# Reading an antibody interface with CutA

The starting design is an antibody Fv whose heavy and light chains both rest against the divalent-cation tolerance protein CutA of Enterobacterales.

Target sequence: MSDRPVCDVVVILCTAPDESCAQRLAKLLLEMQLAACVTLLPGAQSLYYWEGRLEQQTEVQMLIKSDISHQQALLAHLKHHHPYETPELLVLPVVGGDSDYLTWLNASLR

Starting design: VH: QVQLVQSGAEVKKPGASVKVSCKAFGYTFTTRYIHWVRQAPGQGLEWVGWINPNSGYTNYAQKFQGRVTMTRDTSISTAYMELSRLRSDDTAVYYCARNAGRRRDLGIWGQGTMVTVSS VL: DIQMTQSPSSVSASVGDRVTIACRASESVYNYVNWYQQRPGKAPQLLIYAADKLQSGVPSRFSGSGSGTDFTLTINSLQPEDFATYYCQQTYDGLLTFGGGTKLEIK

Modelled complex:
Amino acid sequence: MSDRPVCDVVVILCTAPDESCAQRLAKLLLEMQLAACVTLLPGAQSLYYWEGRLEQQTEVQMLIKSDISHQQALLAHLKHHHPYETPELLVLPVVGGDSDYLTWLNASLR
Amino acid sequence: QVQLVQSGAEVKKPGASVKVSCKAFGYTFTTRYIHWVRQAPGQGLEWVGWINPNSGYTNYAQKFQGRVTMTRDTSISTAYMELSRLRSDDTAVYYCARNAGRRRDLGIWGQGTMVTVSS
Amino acid sequence: DIQMTQSPSSVSASVGDRVTIACRASESVYNYVNWYQQRPGKAPQLLIYAADKLQSGVPSRFSGSGSGTDFTLTINSLQPEDFATYYCQQTYDGLLTFGGGTKLEIK
Repeated sequence: MSDRPVCDVVVILCTAPDESCAQRLAKLLLEMQLAACVTLLPGAQSLYYWEGRLEQQTEVQMLIKSDISHQQALLAHLKHHHPYETPELLVLPVVGGDSDYLTWLNASLR
Repeated sequence: QVQLVQSGAEVKKPGASVKVSCKAFGYTFTTRYIHWVRQAPGQGLEWVGWINPNSGYTNYAQKFQGRVTMTRDTSISTAYMELSRLRSDDTAVYYCARNAGRRRDLGIWGQGTMVTVSS
Repeated sequence: DIQMTQSPSSVSASVGDRVTIACRASESVYNYVNWYQQRPGKAPQLLIYAADKLQSGVPSRFSGSGSGTDFTLTINSLQPEDFATYYCQQTYDGLLTFGGGTKLEIK
């Protein structure tokens, strides 16, 4: 099997407790050019156990498009400005995509 | 039972340092931040900063930057706050506190440590 | 930085009264406001989180309301144990900012 090109794009999953928080975080990342695009999905329902109780909260799911070279700064910035002490911060590697979109994405980051 | 137990009262002279301890019981110490909040006599509550016991990372209120150091010892489930170059207006009760939920909603408090700075 | 202004600074009331305490943020904090009760010589205790949610074990005579910049704590039918100082707190920007406090005294 020949080596495939390594895609350096990532999608970062982060939930915010509300739309105003999600928009604030998205704008910060975009202004710093740490993300190329942030998609906000309102109306997410998060269910989890917290100290033995089943919790259910309405949240906003953030899909943050960035790359490996900006990932560390992006995660640190989100964690610093997030209202939760331990927010959801998951990195999903992008294994491929449309070349025109990926080229645009990489060109949007500094 | 979740509990934070602090070290005893301290009397210090101006220019000295003080180190207050906060021992955690009843939960996994590394899973929650420890916040420090102080209250001068007859005054309101003032947030000093937090430490993440898992990583050791800290965040201090700007007023205390350069004078406060927060540390922890995970082997004994204990957080520390050290305040240096003490002044008389540092006289206060110092509390450690932990979140109840996922937000910085301080639901668990230590009993407080009185620090008196006088010449 | 976000500032939290509480009013009034003190209030006198009788057992059975309804008391309302206000807190205003200098900019929107959405619903990221907590309320604390502090009895003399004791550590603060969390009453309300997320502006209007009652902490476990807190009596239902306490309620919180508001969003954005204007928040209130209401105590319906005051009890003798409610004479204490009350603090609001915002946590929206990752810093913890307390209001100046409201002392509730027996009339």

Numbering runs sequentially along each chain, not by an antibody scheme. Antibody residues are marked heavy or light, and all others belong to the target.

CDR-H3 lies along the target loop from His82 to Glu85 and reaches the strand residues Tyr48, Trp50 and Glu59. In CDR-H1, heavy Tyr33 and heavy His35 hydrogen-bond to Glu85. The light chain sets tyrosines against Pro17, Asp18, Pro83 and the helix bearing Cys21 and Arg24.

Every verdict on binding comes from a predicted interface, so structures and outcomes alike are computed, not measured. Each mutant is made from, and compared with, the best design so far, called the incumbent.

## The heavy chain around target Glu85 and Lys79

What does histidine in place of heavy Asn99 do in CDR-H3?

Prediction: The mutant ranks worse. The asparagine rests against Glu85, whereas the histidine mutant cannot be placed reliably on the target. The ring may be too bulky here, but there are no new contacts to confirm that.

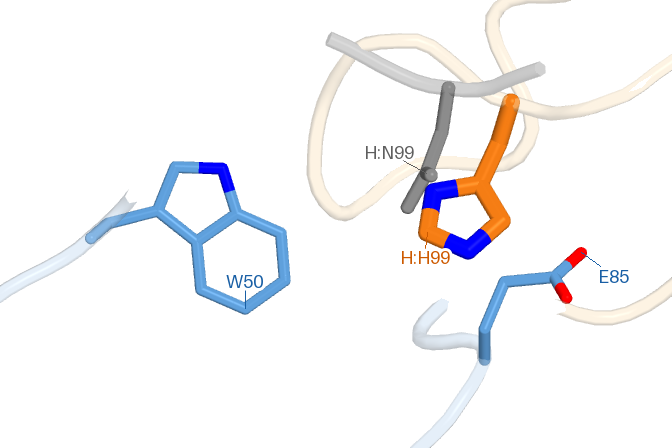
Histidine (orange) in place of heavy Asn99 (gray), with target Trp50 and Glu85 in blue. Dashes in these pictures mark polar contacts in a single prediction; the discussion ignores those that don't recur across predictions.

How does aspartate in place of heavy Arg104, in the same loop, fare?

Prediction: It ranks far lower. The arginine hydrogen-bonds to the His82 backbone and lies against Glu85. The mutant yields no trustworthy model of the complex, so repulsion between the aspartate and Glu85 is only a plausible inference.

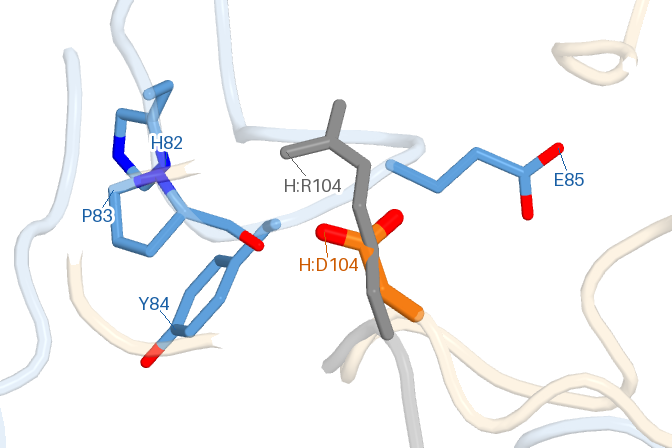
Aspartate in place of heavy Arg104, beside target His82, Pro83, Tyr84 and Glu85.

What follows from aspartate in place of heavy Asn52, in CDR-H2?

Prediction: The change is predicted to be beneficial, and this mutant becomes the incumbent. The asparagine only grazes Lys79, while aspartate forms a salt bridge with it. Heavy Tyr33 and heavy Tyr57 also engage that lysine, although hydrogen bonds to Trp50 and Asp18 are lost elsewhere. Adding a complementary charge without extra bulk probably explains the gain.

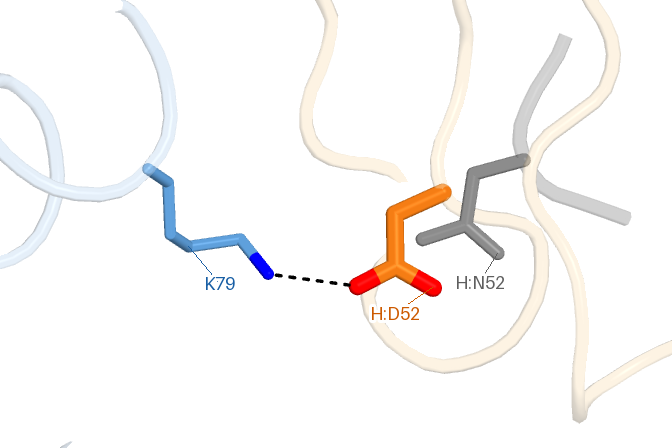
Aspartate in place of heavy Asn52, with target Lys79.

## CDR-H3 between the target's strands and loop

What is the effect of asparagine in place of heavy Arg102?

Prediction: The mutant ranks about level, and the incumbent stays. The arginine's salt bridge to Glu59 and its contact with Tyr48 disappear. Asparagine still meets Trp50 and Tyr84, keeps the main-chain pairing with Glu85, and adds hydrogen bonds to the backbone of Glu85 and Thr86, which may compensate.

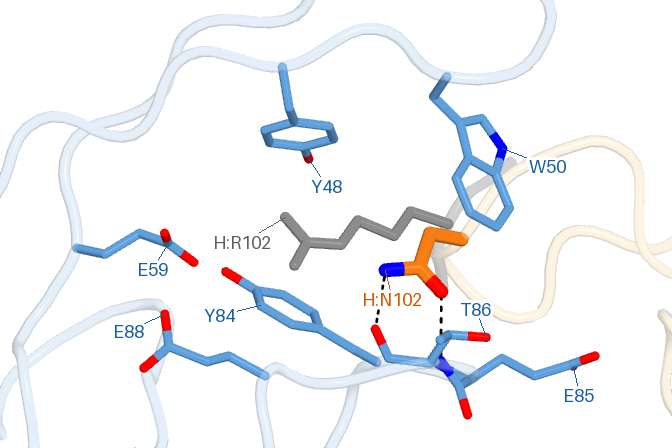
Asparagine in place of heavy Arg102, among target Tyr48, Trp50, Glu59, Tyr84, Glu85 and Thr86.

Where does alanine in place of heavy Gly101 rank?

Prediction: It ranks with the incumbent and is not kept. Both residues merely brush Trp50, so the added methyl group seems to find little to do.

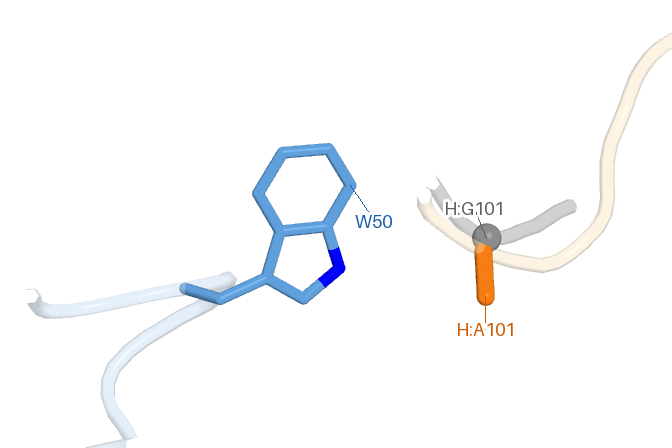
Alanine in place of heavy Gly101, near target Trp50.

What happens with leucine in place of heavy Arg104?

Prediction: The change is predicted to be neutral and is set aside. In the incumbent, the arginine hydrogen-bonds to the backbone of Lys79, His82 and Tyr84. Leucine cannot, but it lies against Pro83 and Glu85, while light Glu27 gains a salt bridge to Arg24. These contacts may offset the lost bonds, and a positive charge appears dispensable here.

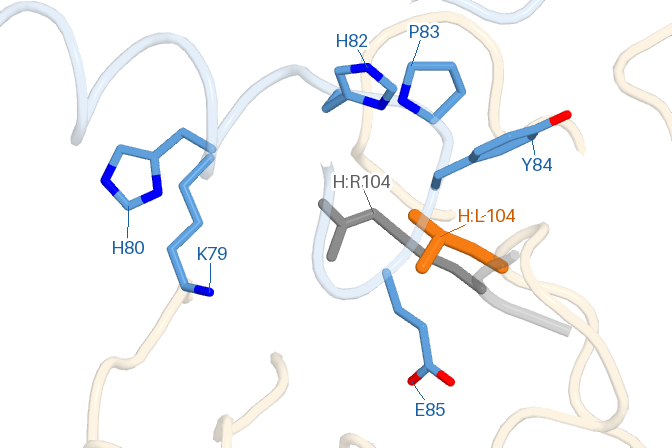
Leucine in place of heavy Arg104, with target Lys79, His82, Pro83, Tyr84 and Glu85.

## CDR-L3 and CDR-H1 beside the target loop

How does isoleucine in place of light Thr91 compare?

Prediction: The ranking hardly moves, so threonine remains. Either residue only skims Pro83. Light Tyr32 regains contact with Asp18 while light Tyr92 loses a hydrogen bond to the Cys21 backbone, apparently an even trade.

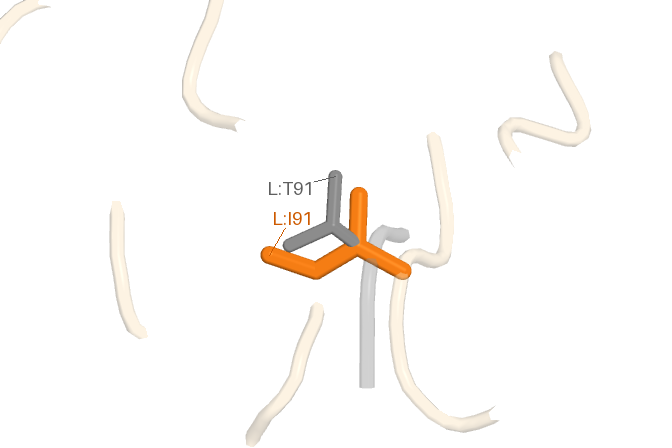
Isoleucine in place of light Thr91, with no target residue near enough to show.

What does arginine in place of heavy Tyr33 do?

Prediction: This mutant is a poorer predicted binder. The tyrosine hydrogen-bonds to Lys79 and Glu85. Arginine gains a salt bridge to Glu85 but brings its positive charge close to Lys79, and that repulsion probably outweighs the new pairing.

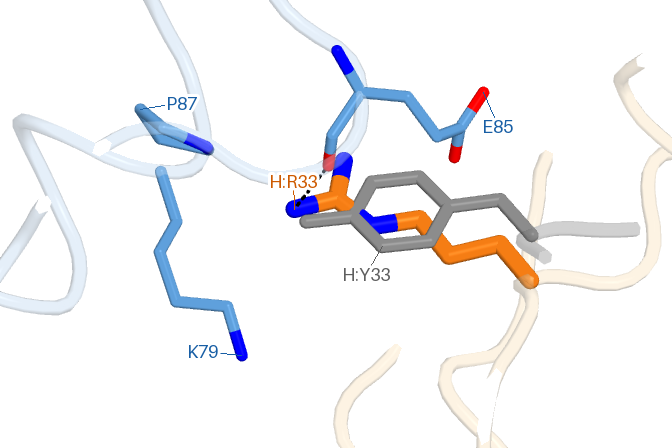
Arginine in place of heavy Tyr33, with target Lys79, Glu85 and Pro87.

And what of asparagine in place of heavy Tyr33?

Prediction: It ranks about the same and is not adopted. Asparagine stays against Glu85 without the tyrosine's hydrogen bonds, and heavy Arg104 picks up a salt bridge to that glutamate. The ring thus seems replaceable, which supports charge as the trouble with arginine at this site.

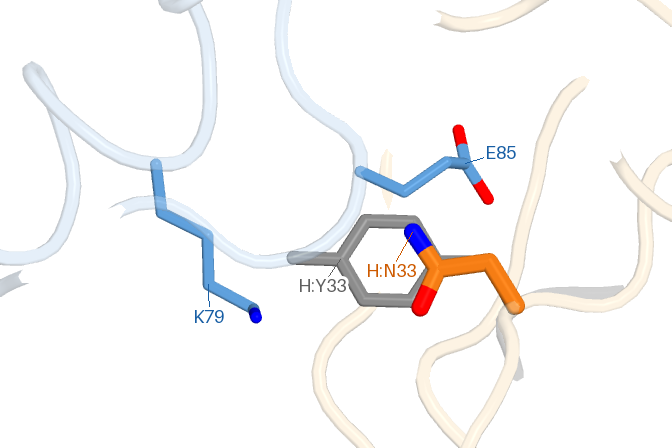
Asparagine in place of heavy Tyr33, beside target Lys79 and Glu85.

## The light chain at target Pro17, Asp18 and the adjoining helix

What comes of valine in place of light Tyr32, in CDR-L1?

Prediction: The mutant ranks higher and takes over as incumbent. Tyrosine touches Pro17 and Pro83, and valine keeps only Pro17, so the local contacts do not explain the gain. Elsewhere, heavy Ala100 gains a backbone hydrogen bond to Trp50 and heavy Arg102 pairs its backbone with Thr86, while some other contacts lapse. The Fv may be settling into a more favorable position.

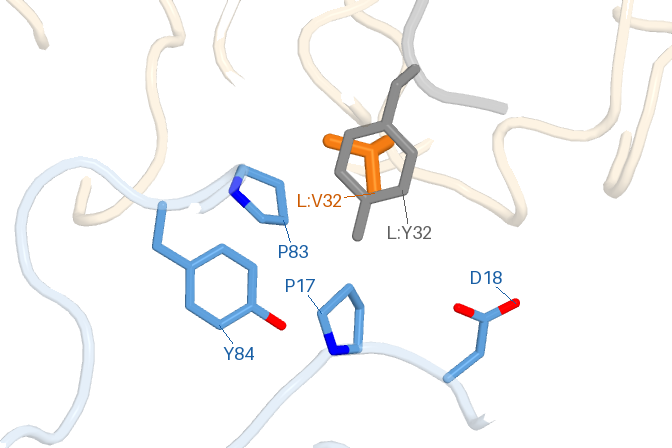
Valine in place of light Tyr32, with target Pro17, Asp18, Pro83 and Tyr84.

How does tryptophan in place of light Tyr92, in CDR-L3, fare?

Prediction: The change is predicted to be neutral, and tyrosine stays. The tyrosine hydrogen-bonds to Asp18 and the Cys21 backbone. Tryptophan preserves the bond to Asp18 and spreads along Ser20, Cys21 and Arg24 of the helix, evidently a fair substitute.

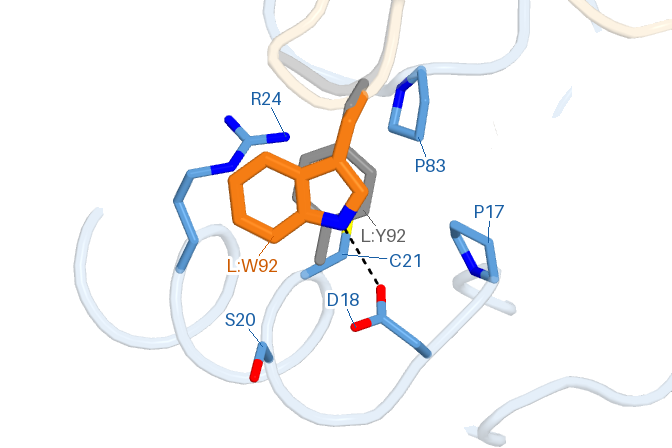
Tryptophan in place of light Tyr92, by target Asp18, Ser20, Cys21 and Arg24.

What about phenylalanine in place of light Tyr92?

Prediction: This one ranks lower. Phenylalanine still touches Cys21, and its backbone bonds to Arg24, but without a hydroxyl it loses the hydrogen bonds to Asp18 and Cys21. Since tyrosine and tryptophan can both donate to Asp18, that bond is the likely difference.

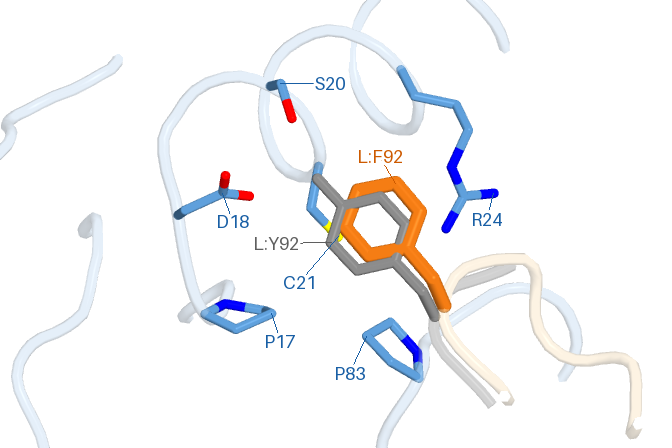
Phenylalanine in place of light Tyr92, by target Asp18, Ser20, Cys21 and Arg24.

## The heavy chain from target His80 to Glu85

What is the effect of aspartate in place of heavy Tyr57, in CDR-H2?

Prediction: The result is a better predicted binder and the new incumbent. Both side chains lie against His80 and hydrogen-bond to it, and heavy Asn59 loses its own bond to that histidine, so the contacts offer no clear reason. A carboxylate may simply suit a helix that presents His80 next to Lys79.

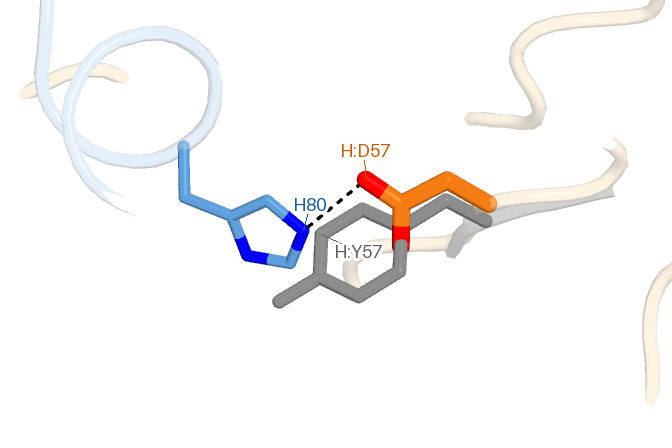
Aspartate in place of heavy Tyr57, with target His80.

Where does alanine in place of heavy Asn99 rank?

Prediction: It ranks better and is carried forward. Alanine all but gives up the asparagine's contact with Glu85, yet heavy Arg103 gains a hydrogen bond to Gln57, as does light Thr91 to the Pro83 backbone. A small residue may let CDR-H3 settle, which would also fit the poorer result with histidine.

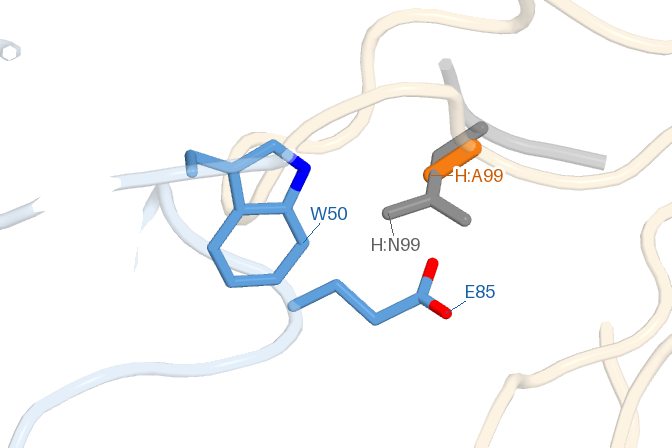
Alanine in place of heavy Asn99, near target Trp50 and Glu85.

What happens with lysine in place of heavy Arg104?

Prediction: The ranking is essentially unchanged, and arginine is retained. Lysine keeps the hydrogen bond to the His82 backbone, drops those to Lys79 and Tyr84, and runs alongside Pro83, Tyr84 and Glu85. As with leucine, a sizeable side chain covering this loop seems sufficient.

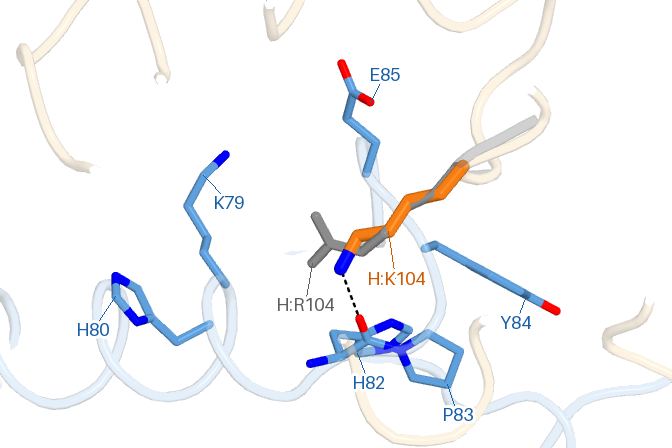
Lysine in place of heavy Arg104, with target Lys79, His82, Pro83, Tyr84 and Glu85.

## CDR-L1 and CDR-H3 near target Pro17 and Pro83

How does phenylalanine in place of light Val32 compare?

Prediction: The two rank alike, so valine stays. Valine now touches Pro17 and Pro83, and phenylalanine adds Tyr84, but heavy-chain hydrogen bonds to Gln57, Glu85 and Thr86 are lost. Because a ring is tolerated, size alone is unlikely to explain valine's earlier advantage over tyrosine.

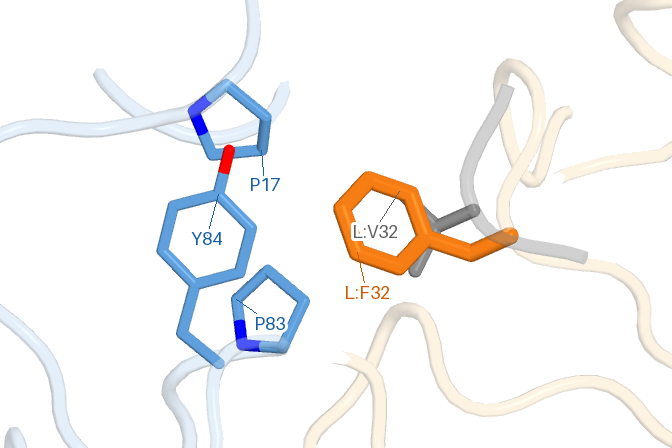
Phenylalanine in place of light Val32, with target Pro17, Pro83 and Tyr84.

What does proline in place of heavy Arg104 do?

Prediction: The change is predicted to be deleterious. Proline keeps contact with Glu85 but loses Tyr84 and the arginine's bonds to the target backbone, while light Val32 and light Thr91 lose contacts with Pro83. Leucine manages without those backbone bonds, so proline's short reach or rigid backbone is the likelier cause.

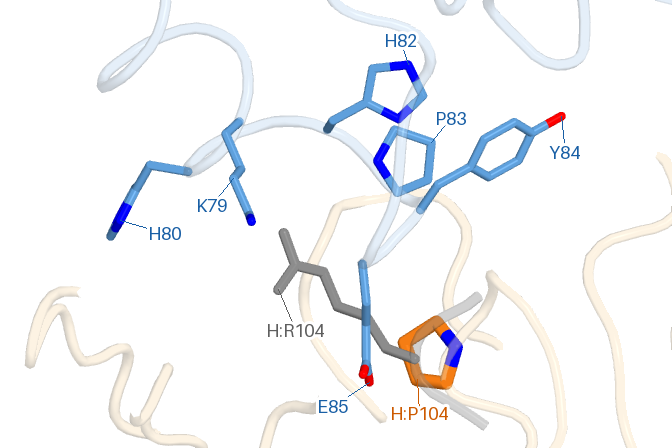
Proline in place of heavy Arg104, with target Lys79, His82, Pro83, Tyr84 and Glu85.

What follows from alanine in place of light Tyr30?

Prediction: The mutant ranks worse than the incumbent. Tyrosine covers Pro17 and Asp18, whereas alanine reaches only Asp18, and heavy Arg104 no longer leans on Tyr84. Aromatic rings often sit well against proline, and losing that contact probably matters.

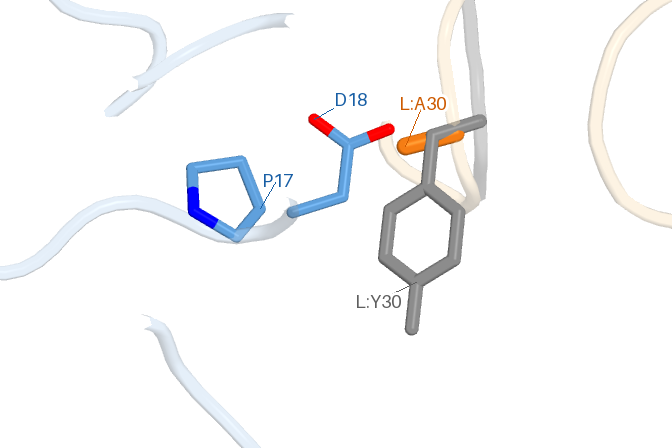
Alanine in place of light Tyr30, beside target Pro17 and Asp18.

## The whole interface

The best design carries aspartate in place of both heavy Asn52 and heavy Tyr57, alanine in place of heavy Asn99, and valine in place of light Tyr32. It is a far better predicted binder than the start, and its interface is modelled with confidence.

Best design: VH: QVQLVQSGAEVKKPGASVKVSCKAFGYTFTTRYIHWVRQAPGQGLEWVGWIDPNSGDTNYAQKFQGRVTMTRDTSISTAYMELSRLRSDDTAVYYCARAAGRRRDLGIWGQGTMVTVSS VL: DIQMTQSPSSVSASVGDRVTIACRASESVYNVVNWYQQRPGKAPQLLIYAADKLQSGVPSRFSGSGSGTDFTLTINSLQPEDFATYYCQQTYDGLLTFGGGTKLEIK

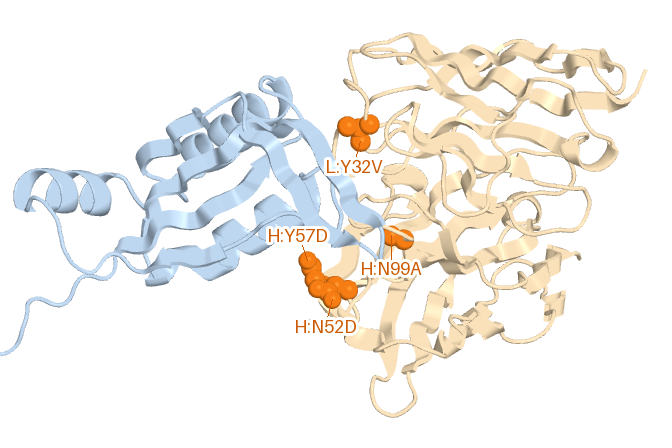
The whole complex, with CutA pale blue, the Fv pale orange and the side chains that differ from the start as orange spheres.

The predictions favor a binder that lays CDR-H3 along the target loop from His82 to Thr86. Heavy position 102 pairs with that backbone and accepts arginine or asparagine. Heavy 104 does comparably with arginine, lysine or leucine, and heavy 99 does best with the small alanine. Facing Lys79 and His80, aspartates are preferred at heavy 52 and heavy 57, while heavy 33 accepts uncharged tyrosine or asparagine.

On the light chain, the models favor tyrosine at light 30 over Pro17, nonpolar valine or phenylalanine at light 32, and an aromatic residue at light 92 that can donate a hydrogen bond to Asp18. They disfavor aspartate at heavy 104 most strongly, and also proline there, histidine at heavy 99, arginine at heavy 33 beside Lys79, and removal of either the ring at light 30 or the hydrogen-bond donor at light 92.